# Designing a minibinder against an Imm41 family immunity protein

The target is an Imm41 family immunity protein from Moraxellaceae.

Target sequence: MVDIEYNECNEIFFGIDSFNYFLEEENLWNVEKYWKLEYFLIKLCANLEDEQVLHRELVANLYYLSFSINNLINSHKDTSDFYEIKNFNEDEADYCRDRLNYIMRILWGRIPFNSHDYMITSNPLIQKELNLSK

Starting binder: GDEEIIEEIEALLDEAEELLDAGKKGRAFSKISQVGVLILQIEDEELKSALRSVFENAMSEGKKIFNFDAEEILEAVEELREVLQ

In silico complex, binder last:
Amino acid sequence: MVDIEYNECNEIFFGIDSFNYFLEEENLWNVEKYWKLEYFLIKLCANLEDEQVLHRELVANLYYLSFSINNLINSHKDTSDFYEIKNFNEDEADYCRDRLNYIMRILWGRIPFNSHDYMITSNPLIQKELNLSK
Amino acid sequence: GDEEIIEEIEALLDEAEELLDAGKKGRAFSKISQVGVLILQIEDEELKSALRSVFENAMSEGKKIFNFDAEEILEAVEELREVLQ
């Protein structure tokens, strides 16, 4: 289980090596960075499982993260918008967005965290982790 | 109970098929992935094991997750329906 500090969240969510930075600043879809972001969010879900109160700054950053990803994908799909994402794969983005929405439901407590949940275990970094622990 | 979970699984399979008909393979695959979540909630161990076996075989390997082959997705739908009756 990852021990998470809020400064680490900001770097992972928005730092220069992050999925969001590449999407926002480089207009580039990088699915490998998406899986890394999702991996971190899954670990965050595990850490927050029993928490009844969340730090406001964390909530604001998570909200912006989700909003930004959804908004940029929608903007790319909108033919009346000049925004284009390089290396974009619609099926891949649709799947990743649906996964992200599911993981966020766990994070907000709408769905309990379960480490055996298929949406969790199917993340490639989680699978690698599980295989190495054999 | 299990009857309610089975109804949810069948609804997800119906949605996946509709999405495939609409050409939305990524969305369809996410619906089938959600079936995997619901299988864990089944209390009947015999049904759970049968569904898990078919599900894991159909959804095997990361290449299939990234490939979104419509025929493979439809085959997974049909195999899961077959276990449910």

Every structure here is computed, and every outcome is inferred from those models without any measurement.

## Round 1: Ser30→Leu

The starting binder is our template, the design to beat until a variant surpasses it. Its Ser30, on helix 2, rests against target Tyr95 and Asp98 and hydrogen-bonds to the latter. What happens with leucine here?

Result: The variant scores far below the template and has no reliable placement on the target. Leucine cannot replace the hydroxyl's bond and probably crowds the aspartate.

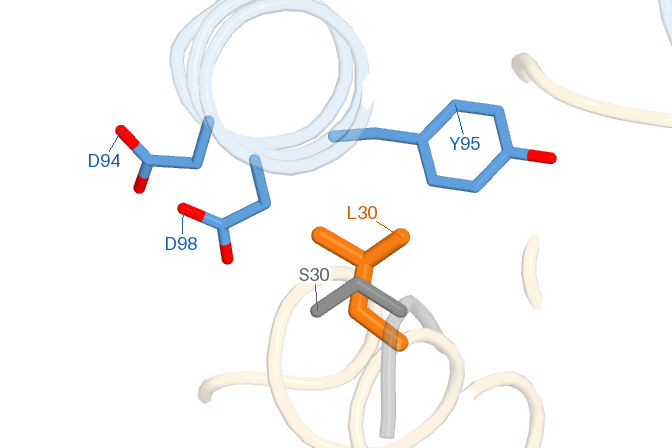
Ser30→Leu beside target Asp94, Tyr95 and Asp98, with the old side chain gray, the new one orange and target residues blue. In every panel, a dashed line is a polar contact in that particular model; the text counts only contacts that most of the models share.

## Round 2: Phe55→Asp

On binder helix 3, Phe55 lies against target Tyr118. How does aspartate fare in its place?

Result: The predicted loss is large, and the binding mode becomes uncertain. A short, charged group is probably a poor partner for the tyrosine ring.

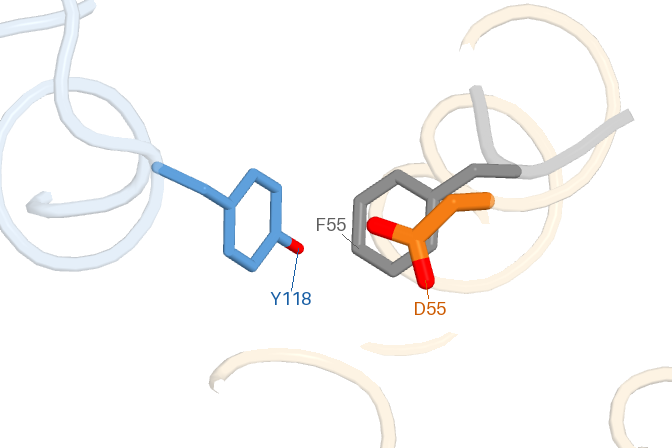
Phe55→Asp near target Tyr118, with the variant overlaid on the earlier pose.

## Round 3: Gly26→Trp

Binder Gly26, on helix 2, hydrogen-bonds through its backbone to target Asp91. What does adding a tryptophan side chain do?

Result: It is predicted to be very damaging, leaving no dependable pose. Glycine may permit a close approach that the bulky ring blocks.

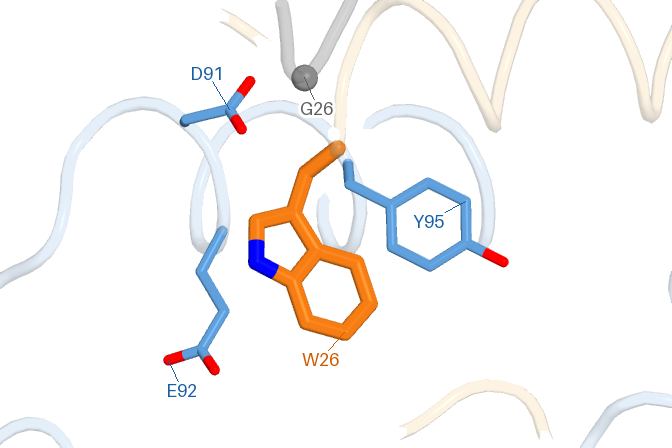
Gly26→Trp beside target Asp91, Glu92 and Tyr95.

## Round 4: Phe55→His + Phe68→Thr

Binder Phe55 meets target Tyr118, while Phe68, in a binder loop, covers target Asp91, Glu92 and Tyr95. How do two smaller, more polar residues compare?

Result: The pair scores far below the template and cannot be placed with confidence. Lost nonpolar packing is a likely cause, though the blame cannot be divided.

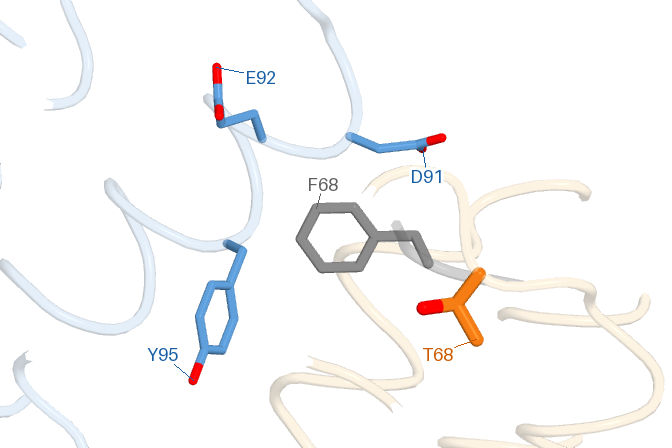
Phe68→Thr near target Asp91, Glu92 and Tyr95, with the variant overlaid on the earlier pose.

## Round 5: Arg27→Lys + Phe68→Tyr

Arg27, on binder helix 2, leans on target Asp94 and Asp98 and forms a salt bridge with Asp98. Binder Phe68 covers target Asp91, Glu92 and Tyr95. What follows from two conservative swaps?

Result: Together they are predicted to be harmful. Lysine keeps the salt bridge and the Asp94 contact but no longer packs against Asp98, and tyrosine finds no lasting partner. Either could explain the loss.

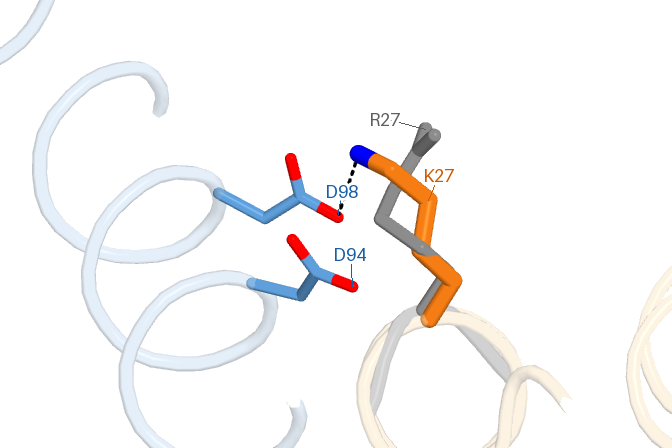
Arg27→Lys beside target Asp94 and Asp98.

## Round 6: Gly26→Tyr + Ser33→Ile

Binder Gly26 bonds to target Asp91. Further along helix 2, Ser33 hydrogen-bonds to target Tyr95 and touches Tyr118 and Met119. What if both grow?

Result: A large predicted loss follows, with no trustworthy pose. Tyrosine may crowd the target, and isoleucine lacks serine's hydroxyl, but neither effect is isolated.

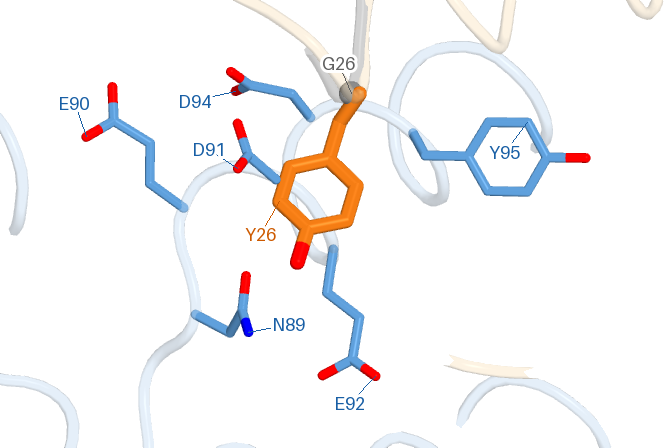
Gly26→Tyr near target Asp91, Glu92 and Tyr95, with the variant overlaid on the earlier pose.

## Round 7: Gly26→Asn

Asparagine is modest in size and can form hydrogen bonds. How does it do at binder Gly26, whose backbone bonds to target Asp91?

Result: It is predicted to be very harmful, and the pose is again unresolved. Even a modest polar side chain seems to need more room than this site offers.

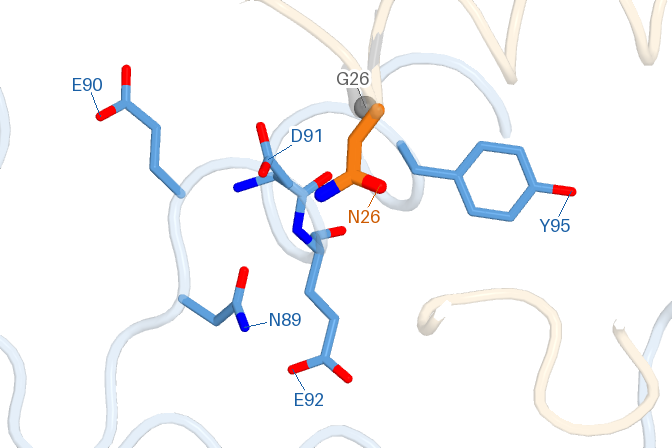
Gly26→Asn near target Asp91, Glu92 and Tyr95, with the variant overlaid on the earlier pose.

## Round 8: Ala50→Glu + Ile65→Leu

Ala50, on binder helix 3, has no regular contact with the target, whereas Ile65, on helix 4, touches target Tyr95. What comes of adding a charge at one and reshaping the other?

Result: The pair scores above the template and replaces it. Neither new residue holds a steady target contact, so contacts do not explain the gain, and neither mutation can be credited alone.

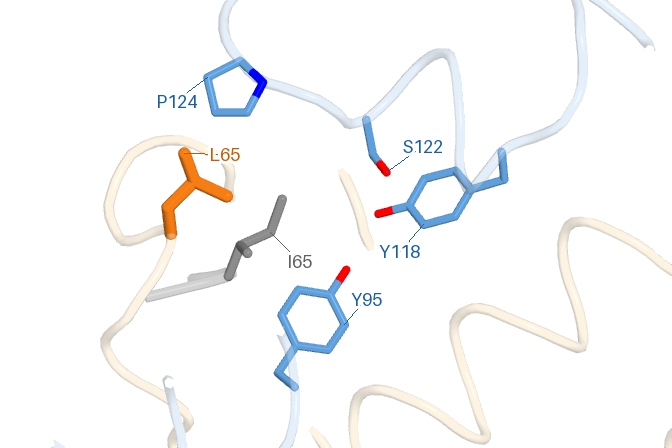
Ile65→Leu with target Tyr95, Tyr118, Ser122 and Pro124.

## Round 9: Phe68→Leu

Binder Phe68 spans target Asp91, Glu92 and Tyr95. How does a nonpolar residue without a ring compare?

Result: Leucine scores below the new template. It makes no persistent target contact, and a backbone hydrogen bond from binder Lys25 to target Asp91 disappears. Greasiness without phenylalanine's shape appears insufficient.

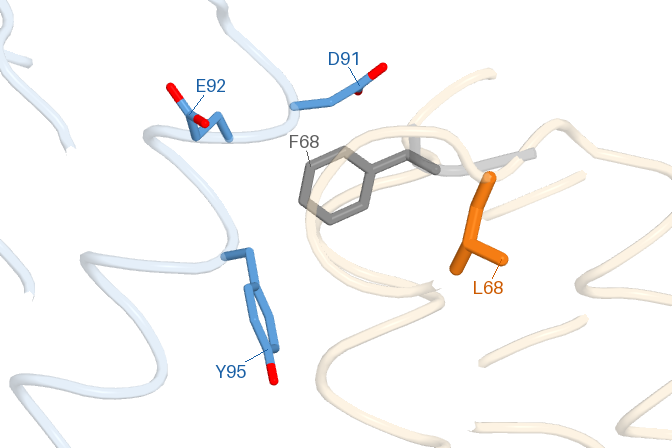
Phe68→Leu near target Asp91, Glu92 and Tyr95.

## Round 10: Arg27→His

Binder Arg27 lies across target Asp94 and pairs with the charge of Asp98. What does histidine do here?

Result: It is predicted to be highly damaging. Histidine still touches Asp94, but a hydrogen bond to Asp98 replaces the salt bridge, and binder Lys25 and Gly26 lose their backbone bonds to target Asp91. A shorter, mostly neutral side chain probably anchors this acidic stretch less well.

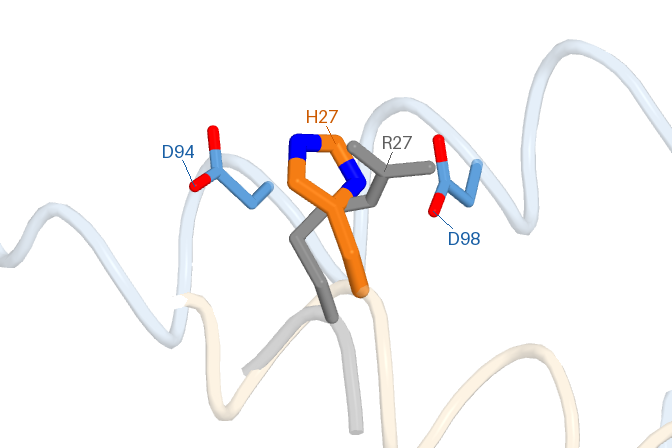
Arg27→His beside target Asp94 and Asp98.

## Round 11: Phe55→Met

Methionine is long, flexible and nonpolar. How does it compare with binder Phe55 against target Tyr118?

Result: This is a predicted loss, although methionine still reaches Tyr118. A flexible chain may fit the tyrosine less snugly than a flat ring.

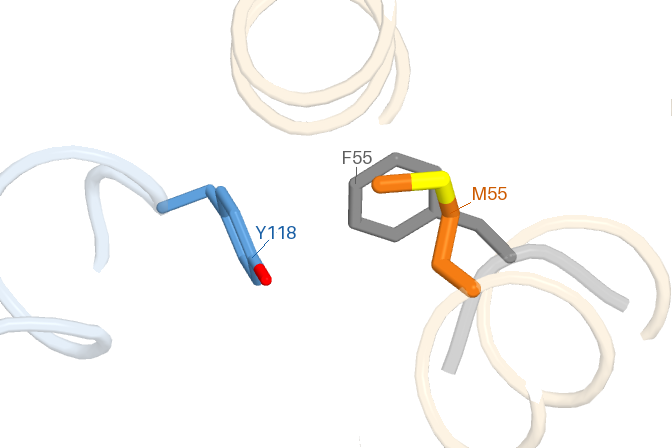
Phe55→Met beside target Tyr118.

## Round 12: Lys24→Glu + Ser30→Asn

Lys24, in a binder loop, only grazes target Asp91. Binder Ser30 touches target Tyr95 and bonds to Asp98. What happens with a charge reversal and a larger polar residue?

Result: The variant scores far below the template. The binder shifts, neither new residue keeps a target contact, and hydrogen bonds vanish from binder Lys25 and Gly26 to target Asp91 and from binder Ser33 to target Tyr95. Repulsion at 24 or crowding at 30 could be responsible.

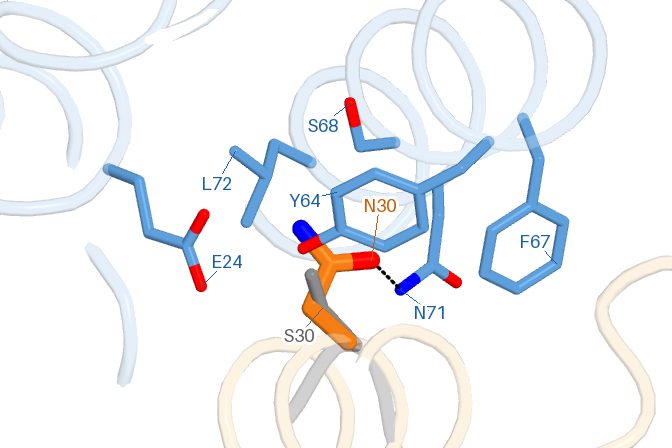
Ser30→Asn with target residues including Tyr64, Phe67 and Asn71, the old binder overlaid on the new pose.

## Round 13: Phe68→Asn

What if a small amide replaces binder Phe68 over target Asp91, Glu92 and Tyr95?

Result: The mutation is predicted to be harmful. Asparagine does not stay on the target, and although binder Phe66 picks up a contact with Asp91, this apparently cannot make up for the missing ring.

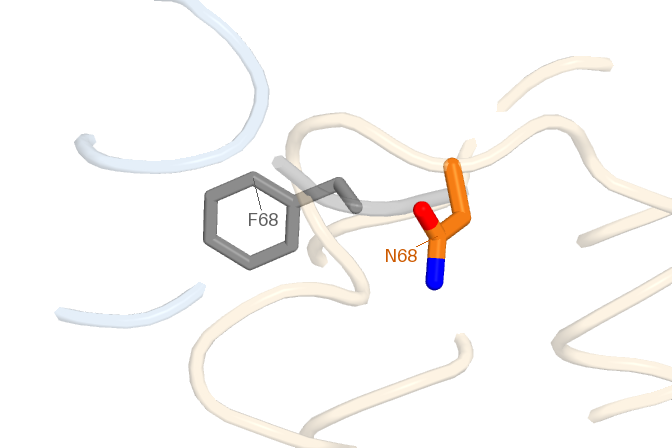
Phe68→Asn, with no target residue near enough to draw.

## Round 14: Leu40→Glu

Leu40, on binder helix 2, touches target His116. How does glutamate fare there?

Result: It is predicted to be tolerated, scoring about level with the template, which keeps its leucine. The His116 contact goes, suggesting that it contributes little.

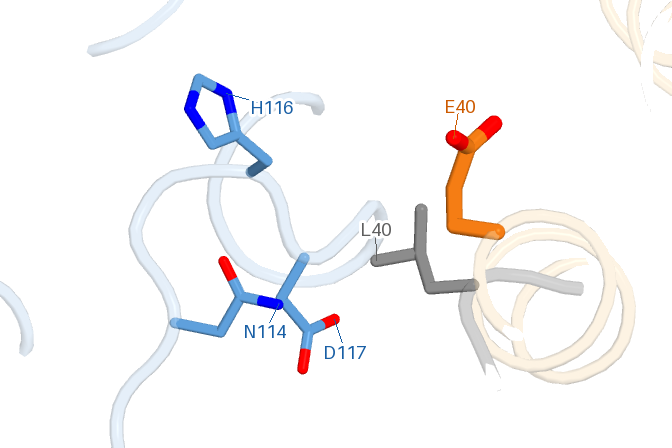
Leu40→Glu near target Asn114, His116 and Asp117.

## Round 15: Phe55→Val

Valine is nonpolar, short and branched. What does it do in place of binder Phe55, against target Tyr118?

Result: The predicted loss is large. Valine loses steady contact with the tyrosine that methionine could still touch, so reach seems to matter alongside nonpolar character.

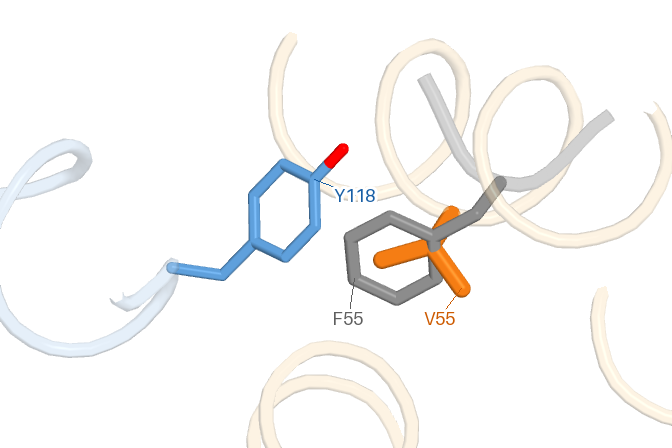
Phe55→Val near target Tyr118.

## Round 16: Gly26→Asn + Phe55→Met

Binder Gly26 bonds to target Asp91, and binder Phe55 meets target Tyr118. How do these two previously tried mutations behave together?

Result: The combination scores far below the template, without a credible pose. This resembles Gly26→Asn alone, with no sign that the mutations offset each other.

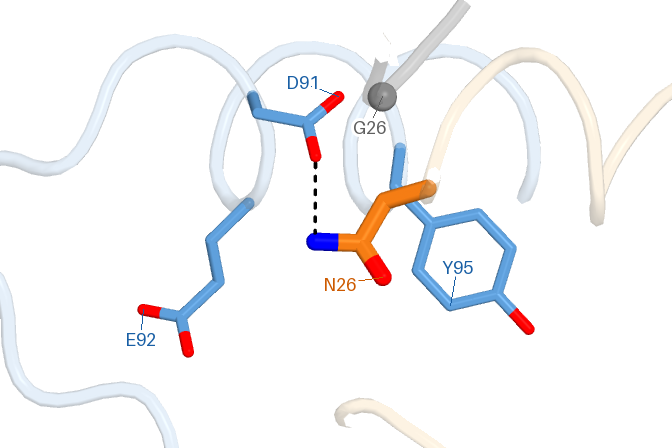
Gly26→Asn beside target Asp91, Glu92 and Tyr95.

## Round 17: Lys24→Arg + Phe68→Trp

Binder Lys24 brushes target Asp91, while binder Phe68 covers Asp91, Glu92 and Tyr95. What if both grow but keep their chemical character?

Result: The pair is predicted to be damaging. Arginine gains a salt bridge to target Asp94 but approaches the positive charge of target Lys77. Tryptophan retains Asp91 and Tyr95 and loses Glu92. Repulsion or a poorer ring fit may outweigh the new bridge.

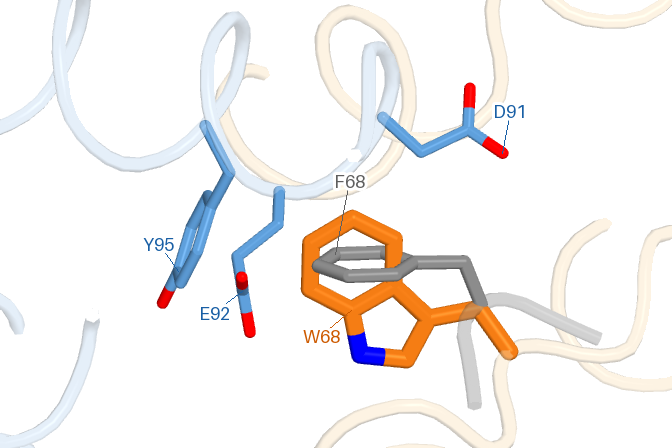
Phe68→Trp beside target Asp91, Glu92 and Tyr95.

## Round 18: Val37→Asn

Val37, on binder helix 2, sits against target Tyr102 and Asp117. What does a polar residue of similar size do?

Result: It is predicted to be advantageous and becomes the template. Asparagine keeps the Asp117 contact and gives up Tyr102, while binder Gln34 now settles against target Tyr102 and Met119. An amide may suit the neighboring aspartate better, or the benefit may come through Gln34.

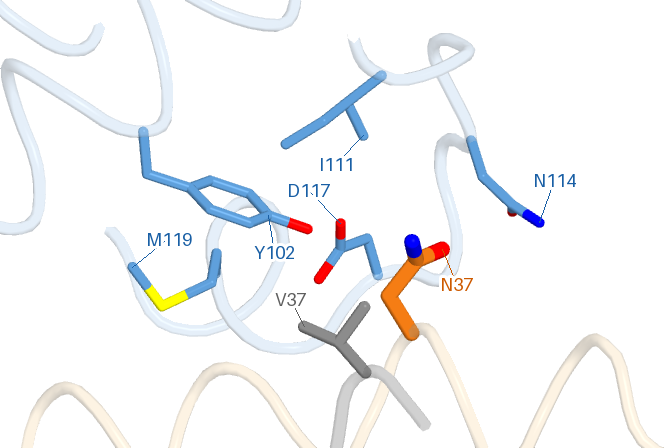
Val37→Asn among target Tyr102, Ile111, Asn114, Asp117 and Met119.

## What this target wants

The best design carries Val37→Asn + Ala50→Glu + Ile65→Leu. It scores above the starting binder, and its interface is predicted with confidence.

Final binder: GDEEIIEEIEALLDEAEELLDAGKKGRAFSKISQVGNLILQIEDEELKSELRSVFENAMSEGKKLFNFDAEEILEAVEELREVLQ

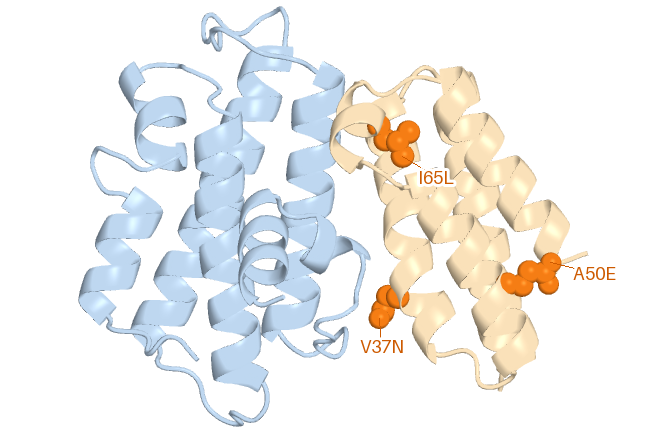
The final complex, with the target pale blue, the binder pale orange and side chains that differ from the start as orange spheres.

Against the target's acidic stretch of Asp91, Asp94 and Asp98, the predictions favor a binder helix combining positive charges with very small residues. Lys25 and Arg27 supply salt bridges, Gly26 offers its backbone, and Ser30 fits a hydroxyl beside Asp98. Ser33 bonds to target Tyr95, though it was never changed alone.

The target's tyrosines call for nonpolar cover. Binder Phe55 and Met59 meet Tyr118, while Phe29, Phe66 and Phe68 gather around Tyr95, with Phe66 also touching target Trp35. Of these, only positions 55 and 68 were varied, and no variant lacking either phenylalanine matched its template.

Near target Asp117 and Tyr102, the models favor polar Asn37 with Gln34 alongside, while binder position 40 accepts either leucine or glutamate. They argue against adding a side chain at binder position 26, enlarging Ser30, giving up the charge of Arg27, or putting short or polar residues in place of Phe55 and Phe68.